# Side-chain swaps in a minibinder for a DUF3806 protein

The target is a bacterial DUF3806 domain-containing protein.

Target sequence: MKTQVRFRSKKFPPYESEEEQLNPGIWGKRLAEYLATRLAEKGIETGEINAEDWGWFLPIKTTGPAIALCCGHQDGEDDEFLCFSEPSTPVVRKLFNKVDLTPQLSRLLGAIEQILASDPDVREVVWEEPR

Starting binder: MRHDFSIKTQLRLALLIFDDEVTLRVGRKALEFAKKTPGATFEEVLEYLSGVPPEEVERFRRAFEEFIEQIR

The two are predicted to dock like this:
Amino acid sequence: MKTQVRFRSKKFPPYESEEEQLNPGIWGKRLAEYLATRLAEKGIETGEINAEDWGWFLPIKTTGPAIALCCGHQDGEDDEFLCFSEPSTPVVRKLFNKVDLTPQLSRLLGAIEQILASDPDVREVVWEEPR
Amino acid sequence: MRHDFSIKTQLRLALLIFDDEVTLRVGRKALEFAKKTPGATFEEVLEYLSGVPPEEVERFRRAFEEFIEQIR
């Protein structure tokens, strides 16, 4: 399952102090806020957006196990962004059992694709296998 | 974006997956420490948990290490 997406957009520049909050050359808070808003419009509720040293962590609420949406800019040109899910694969091992998250993950990734595809300021959308 | 996650990030991810009352409770304590201690090591997390019953810490440790192996 392709759980990673790369794309370009000029809509998500860093906030003034964002790189100091995370690390030099690392940002994506505007992207995380954008995705949280657009996902909510599609009925996908999110939790608190968390700063990390590599970007932004956005918890996705489900009726079952939660999913993390990880996003930001880390390298390349200033308009290049990466977004991926954790877990990166639909089957997750819990202590002594396995959980298949295919429905929840497919719904999330499908919503993300619709959001990106419908935005004229987003281009060069490429879905990839995890890693 | 693809680099080793910190203990804080790893704990956030693990807590999304944990479904056992003991591992959730101990894992939340671990995350509280990691949030306050940038660059914390797993050894330092375990030291913070020294007031938790050893069998509960071991249950958490096993679940966490199994989770970490999944995301490698």

Every structure and binding outcome described here comes from computation, not measurement.

## Trial 1

Relative to the starting binder, L16F with Q70M is predicted to weaken the association with the target. The first swap puts an aromatic ring on binder helix 1, and the second replaces a polar amide on helix 4 with a nonpolar chain. Neither design has a reliable placement on the target, so contacts cannot explain the loss, and the start remains the running best.

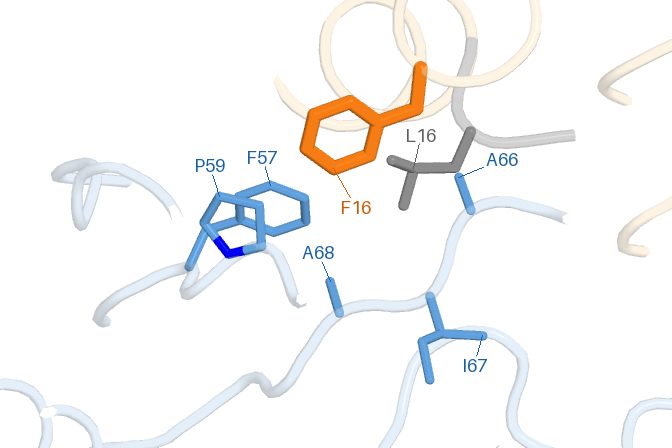
L16F near target F57, A66 and I67, with the old side chain gray, the new one orange and target residues blue. The close-ups each come from a single predicted structure, whose polar contacts are dashed; some don't hold up in repeat predictions, and the text doesn't count them.

## Trial 2

Modeling suggests that, with M1F and S6D, the binder loses affinity. Its opening loop trades a flexible methionine for a rigid ring and gains a negative charge. The placement stays uncertain, so neither swap can be tied to a contact.

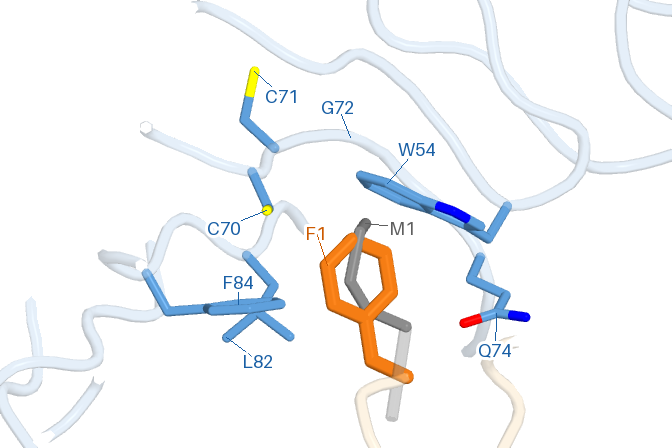
M1F near target W54, Q74 and F84.

## Trial 3

The F5I and R72Y swaps are predicted to hurt binding. One replaces a ring in the opening loop with a branched chain, and the other removes a positive charge at the binder's tail. There is no dependable pose from which to read a cause.

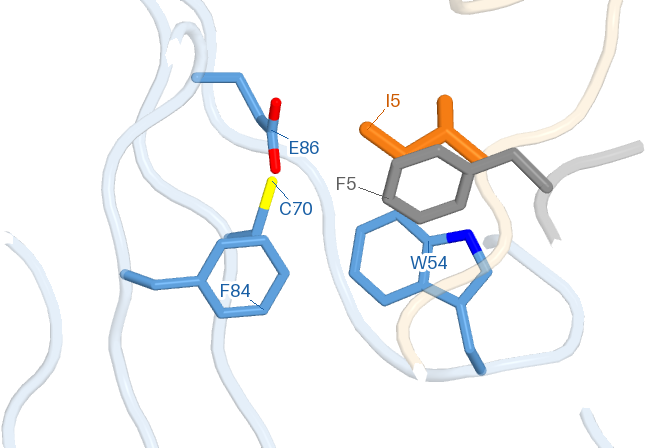
F5I beside target W54, F84 and E86.

## Trial 4

The computed outcome of K8T with I17V for engagement of the target is a loss. Both shorten side chains on helix 1. Threonine also removes a charge and generally suits a helix less well than lysine, a possible cost that the uncertain pose cannot confirm.

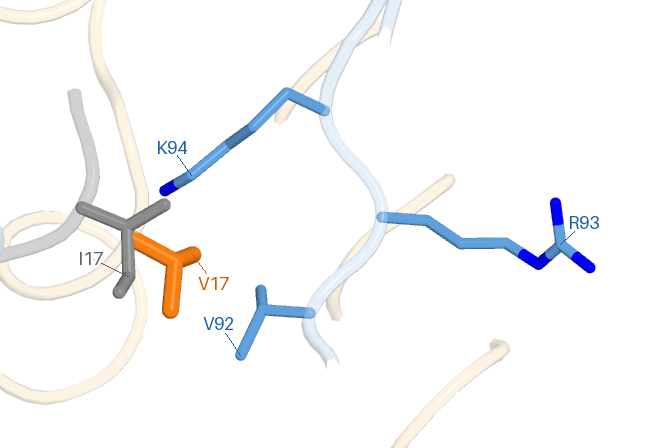
I17V near target V92, R93 and K94.

## Trial 5

With R2L and T9F in place, predicted binding falls. Two polar side chains, in the opening loop and helix 1 respectively, become hydrophobic. The extra greasy surface does not settle the binder into a defined site.

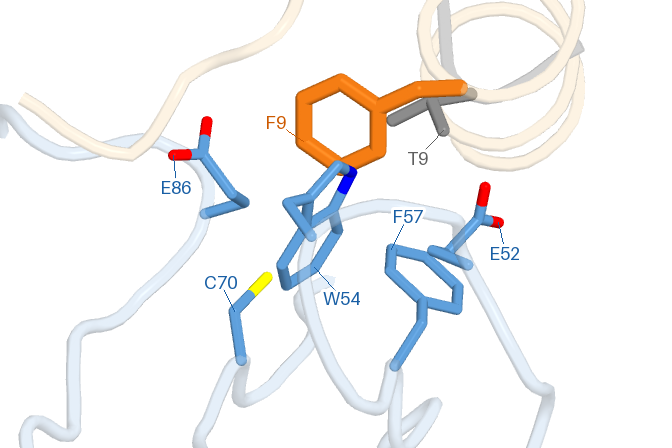
T9F near target E52, W54 and F57.

## Trial 6

L13W and L16Q, when placed in the running best, shift predicted binding unfavorably. These positions lie about a turn apart on helix 1, so one face becomes both bulkier and more polar. How that face meets the target is unresolved.

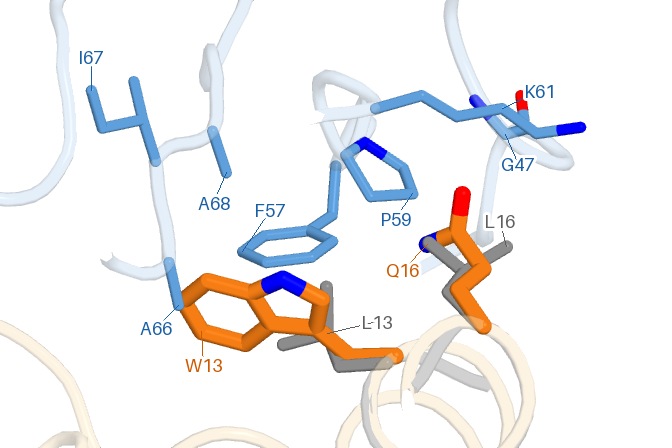
L13W and L16Q near target F57, P59 and A66, with the old binder laid onto the new pose.

## Trial 7

Relative to the running best, L16W with R62Q weakens the modeled association. Helix 1 gains a large indole ring while helix 4 loses a positive charge. No trustworthy contacts are available to tell their effects apart.

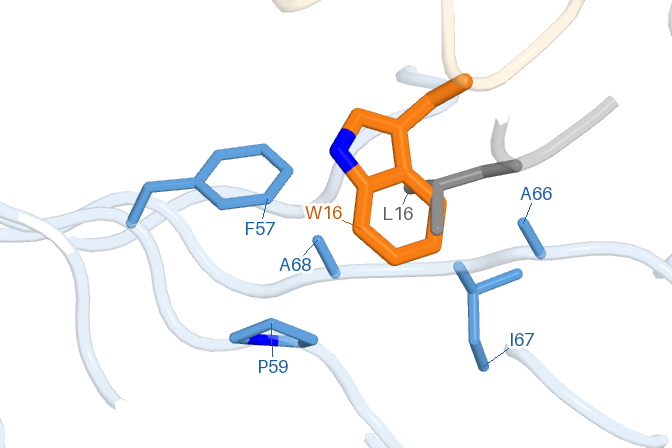
L16W near target F57, A66 and A68.

## Trial 8

Modeling suggests that R2E with L16Q costs the binder affinity. A charge in the opening loop reverses, and a helix 1 leucine turns polar. L16Q has now appeared in two losses, but each time with a partner and an uncertain pose, so its own share is unknown.

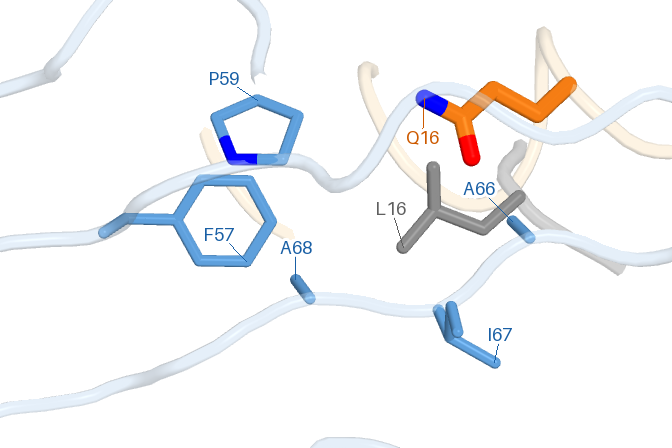
L16Q near target F57, P59 and I67.

## Trial 9

The T9Y and L16V swaps are expected to hurt binding. On helix 1, a small hydroxyl side chain becomes a large aromatic one, and leucine gives way to a poorer helix former. The placement again remains too doubtful to supply an explanation.

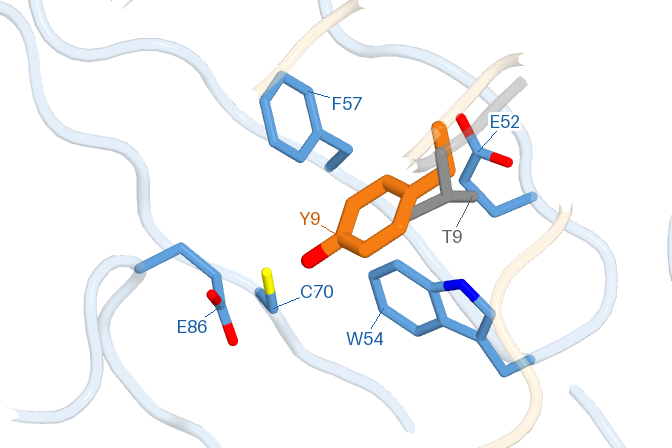
T9Y near target E52, W54 and E86.

## Trial 10

The predicted outcome of F5M with L16D is a loss of engagement. The opening loop gives up a ring, and helix 1 takes on a carboxylate that would be costly to bury. No reliable pose shows whether it is buried. None of the swaps so far is carried forward.

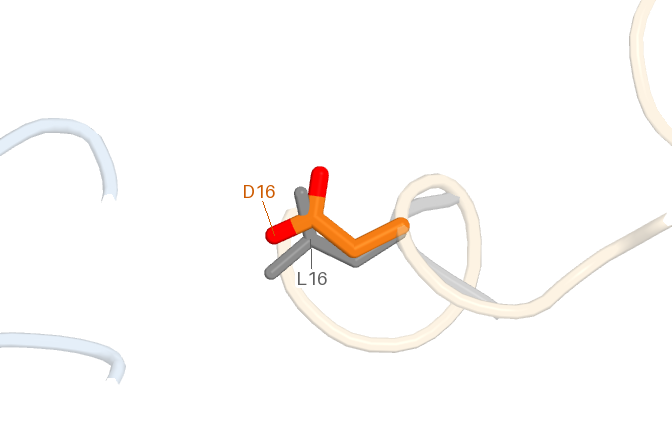
L16D, with the old binder laid onto the new pose and no target residue close enough to draw.

## Trial 11

With F5Y and E66Y in place, predicted binding rises, and the binder now adopts a well-defined pose. In the opening loop, binder Y5 rests against target W54 and hydrogen bonds to target E86. On helix 4, binder Y66 lies against target K94 and L95 and hydrogen bonds to the backbone of that lysine.

Tyrosine plausibly suits both sites because it offers a ring for packing and a hydroxyl for a polar partner. The swaps arrive together and share the credit, and both enter the running best.

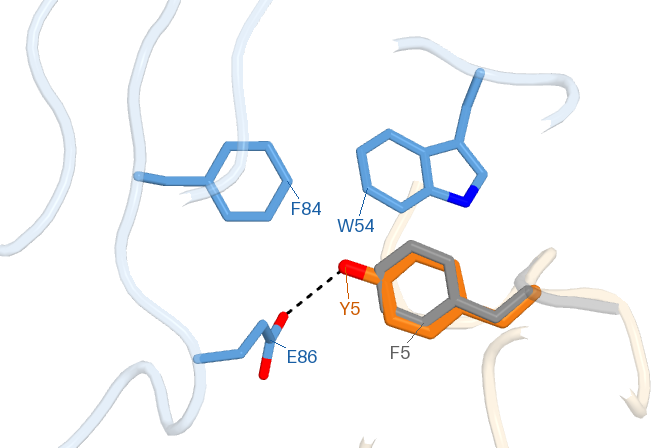
F5Y with target W54, F84 and E86.

## Trial 12

R12K and L13M, when placed in the running best, shift modeled binding unfavorably. Before these helix 1 swaps, binder R12 hydrogen bonds to target N50, lies against target N50 and F57, and forms a salt bridge with target E52. Binder L13 touches target E86.

Afterward the pose is no longer reliable. Lysine keeps the charge but lacks arginine's flat guanidinium group, which may be needed to serve several partners at once. Methionine could also contribute, and both swaps are dropped.

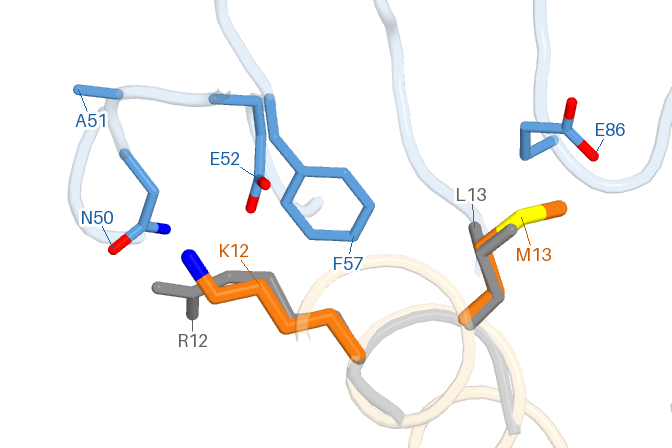
R12K and L13M near target N50, E52, F57 and E86, with the variant laid onto the earlier pose.

## Trial 13

Relative to the running best, D19E with R62M leaves the predicted association about the same. Binder D19, in a loop, forms a salt bridge with target K94, and the longer E19 keeps it while adding some packing. On helix 4, R62 only grazes target L95 and F96, and M62 finds no lasting contact.

Elsewhere, binder M1 gains contact with target Q74, while binder Y66 loses its hydrogen bond to the target backbone. A preserved charge pair and small offsetting changes may explain the tie. The running best is unchanged.

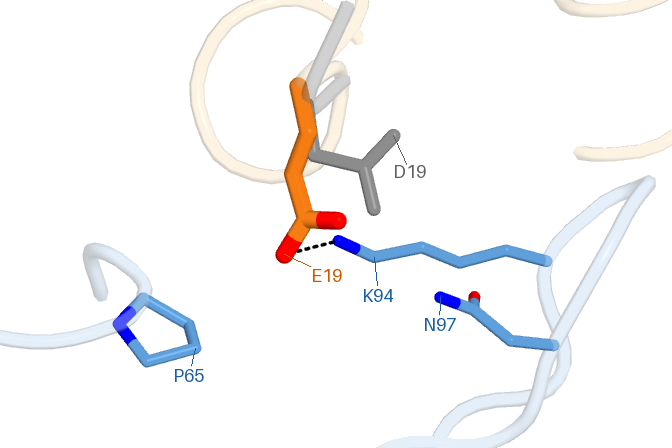
D19E with target P65, K94 and N97.

## Trial 14

Modeling suggests that, with K8R and A63F, the binder gains affinity. On helix 1, R8 keeps the salt bridge that lysine makes with target E52 and also packs against that residue. On helix 4, A63 has no stable contact, whereas F63 reaches target L95 and F96.

Binder R62 also settles against target L95, although binder Y66 loses its hydrogen bond to the backbone of target K94. Covering a hydrophobic patch and fitting more closely around a charge are both plausible sources of the gain. Both swaps are carried forward.

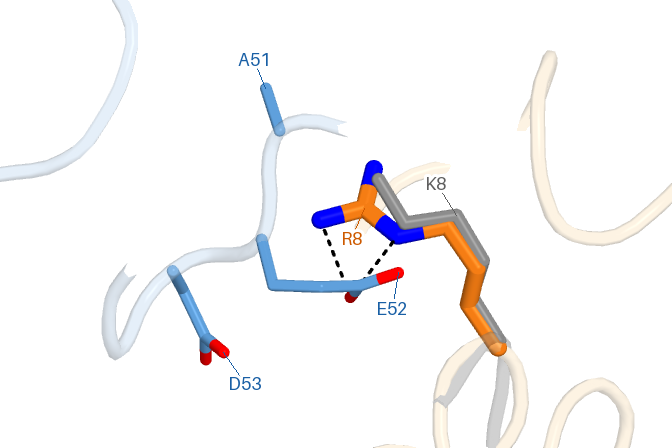
K8R with target A51, E52 and D53.

## Trial 15

The R8Y and Y66W swaps are predicted to hurt binding severely. In the running best, R8 on helix 1 pairs with target E52, and Y66 on helix 4 lies against target K94 and L95. The variant has no dependable pose.

Tyrosine cannot replace the salt bridge, and tryptophan may be too bulky for its site. Either could account for the large loss, and neither is kept.

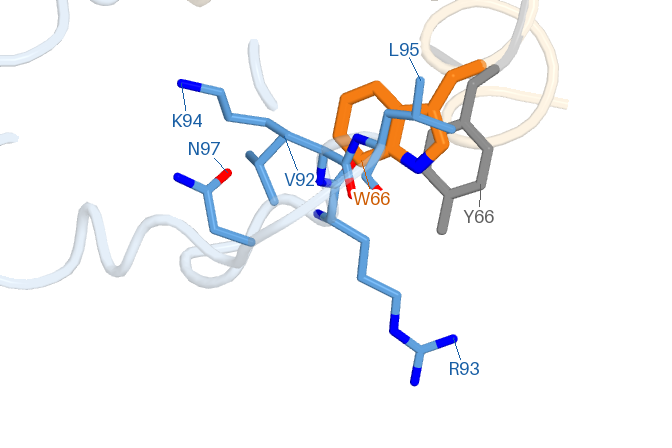
Y66W near target R93, K94 and L95, with the variant laid onto the earlier pose.

## Trial 16

The computed outcome of L13F with F63V is a loss of engagement. On helix 1, L13 touches target F57 and E86, and F13 extends this to target W54 and C70. Binder L16 also gains contact with target E86. However, binder Y5 loses its hydrogen bond and packing with that glutamate, and binder M1 leaves target F84.

On helix 4, V63 fails to hold the contacts that F63 makes with target L95 and F96. The new ring may displace useful neighbors while the valine uncovers a hydrophobic patch. A residue can gain contacts while the design as a whole loses ground, and this pair is dropped.

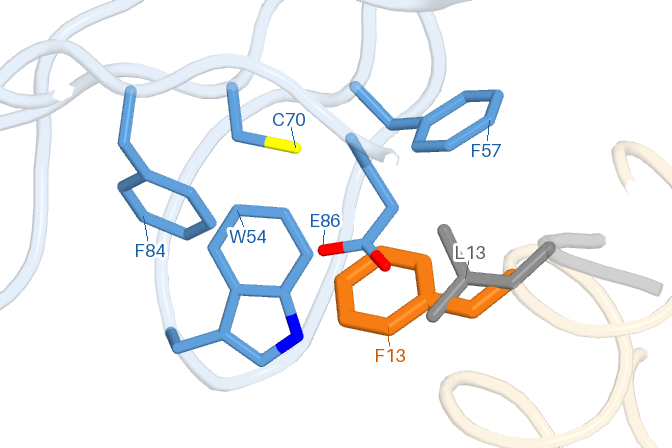
L13F with target W54, F57, C70 and E86.

## Trial 17

With R62E and Q70E in place, predicted binding stays about level. Both sit on helix 4. Binder R62 rests on target L95, which E62 only brushes, and E70 lies against target R93 as Q70 does. Binder I17 loses contact with target V92.

The new glutamate forms no salt bridge with the neighboring target arginine, which may be why its charge brings no evident benefit. Neither swap is carried forward.

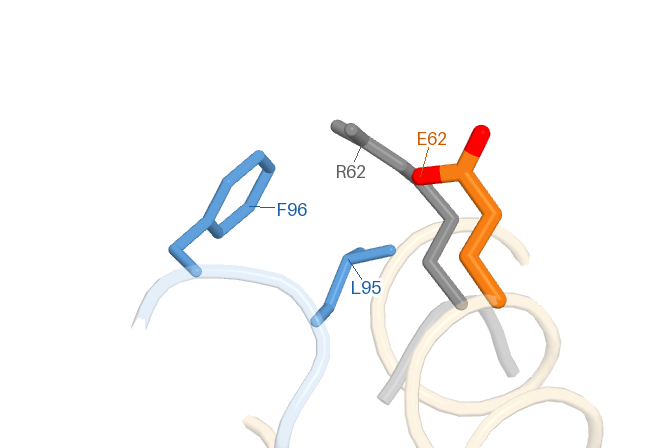
R62E with target L95 and F96.

## Trial 18

M1L and L13V, when placed in the running best, shift predicted binding favorably by a large margin. In the opening loop, M1 touches target F84, while L1 nestles against target W54, Q74 and F84. On helix 1, the smaller V13 gives up leucine's contact with target F57 but stays against target E86.

Binder R2 now packs against target F84, and binder L16 reaches target E86. Leucine may fit the aromatic patch better, while valine may let its neighbors approach more closely. Their contributions are not separated, and both join the running best.

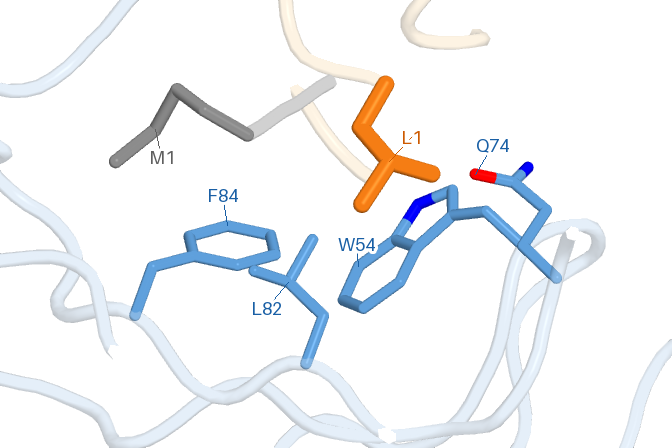
M1L with target W54, Q74 and F84, with the old binder laid onto the new pose.

## Trial 19

Relative to the running best, R2L with D19E greatly weakens the predicted association. Binder R2, in the opening loop, forms a salt bridge with target E86, hydrogen bonds to target Q4 and the backbone of target S85, and lies against target F84 and S88. L2 merely grazes target E86. Binder L1 also loses target Q74, and binder L16 loses target E86.

Binder E19 preserves its loop's salt bridge with target K94, as it does in the neutral trial 13. Loss of the arginine's polar network is therefore the likelier cause, though R2L is not tested alone. Both swaps are dropped.

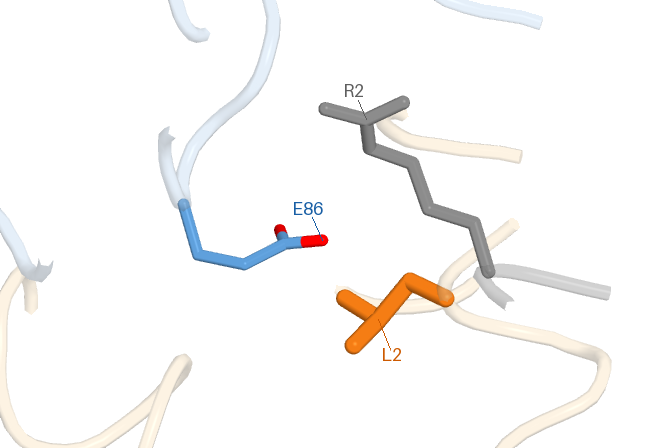
R2L beside target E86, with the old binder laid onto the new pose.

## What the target wants from a binder

The overall best is the design from trial 18, which carries M1L, F5Y, K8R, L13V, A63F and E66Y. It has a well-defined modeled interface and is predicted to bind far better than the start.

Final binder: LRHDYSIRTQLRVALLIFDDEVTLRVGRKALEFAKKTPGATFEEVLEYLSGVPPEEVERFRRFFEYFIEQIR

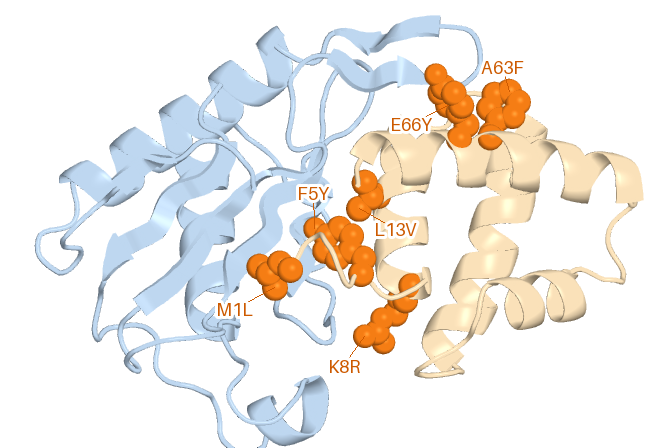
The final complex, with the target pale blue, the binder pale orange and side chains that differ from the start as orange spheres.

The predictions favor an opening loop that mixes packing with polar contacts. Binder L1 covers target W54 and F84, while binder R2 and Y5 engage target E86. Along helix 1, they favor arginines at 8 and 12 facing target E52, with the small binder T9 hydrogen bonding to target E52 and W54. A compact valine appears to suit binder position 13, and leucine suits position 16, where it lies against target F57 and A66 through A68.

At the target's V92 to F96 stretch, the predictions favor hydrophobic and aromatic side chains. Binder I17 and F67 meet target V92, binder F63 covers target L95 and F96, and binder Y66 lies along target R93 to L95. Either acidic residue at binder position 19 pairs with target K94, and binder positions 62 and 70 appear tolerant.

Because every trial pairs two swaps, the warnings for single positions are inferences. The predictions argue against replacing the binder's arginines at 2, 8 or 12, adding bulk at 13 or 66, shrinking F63, or exchanging L16, although the evidence at 16 comes only from designs with uncertain poses.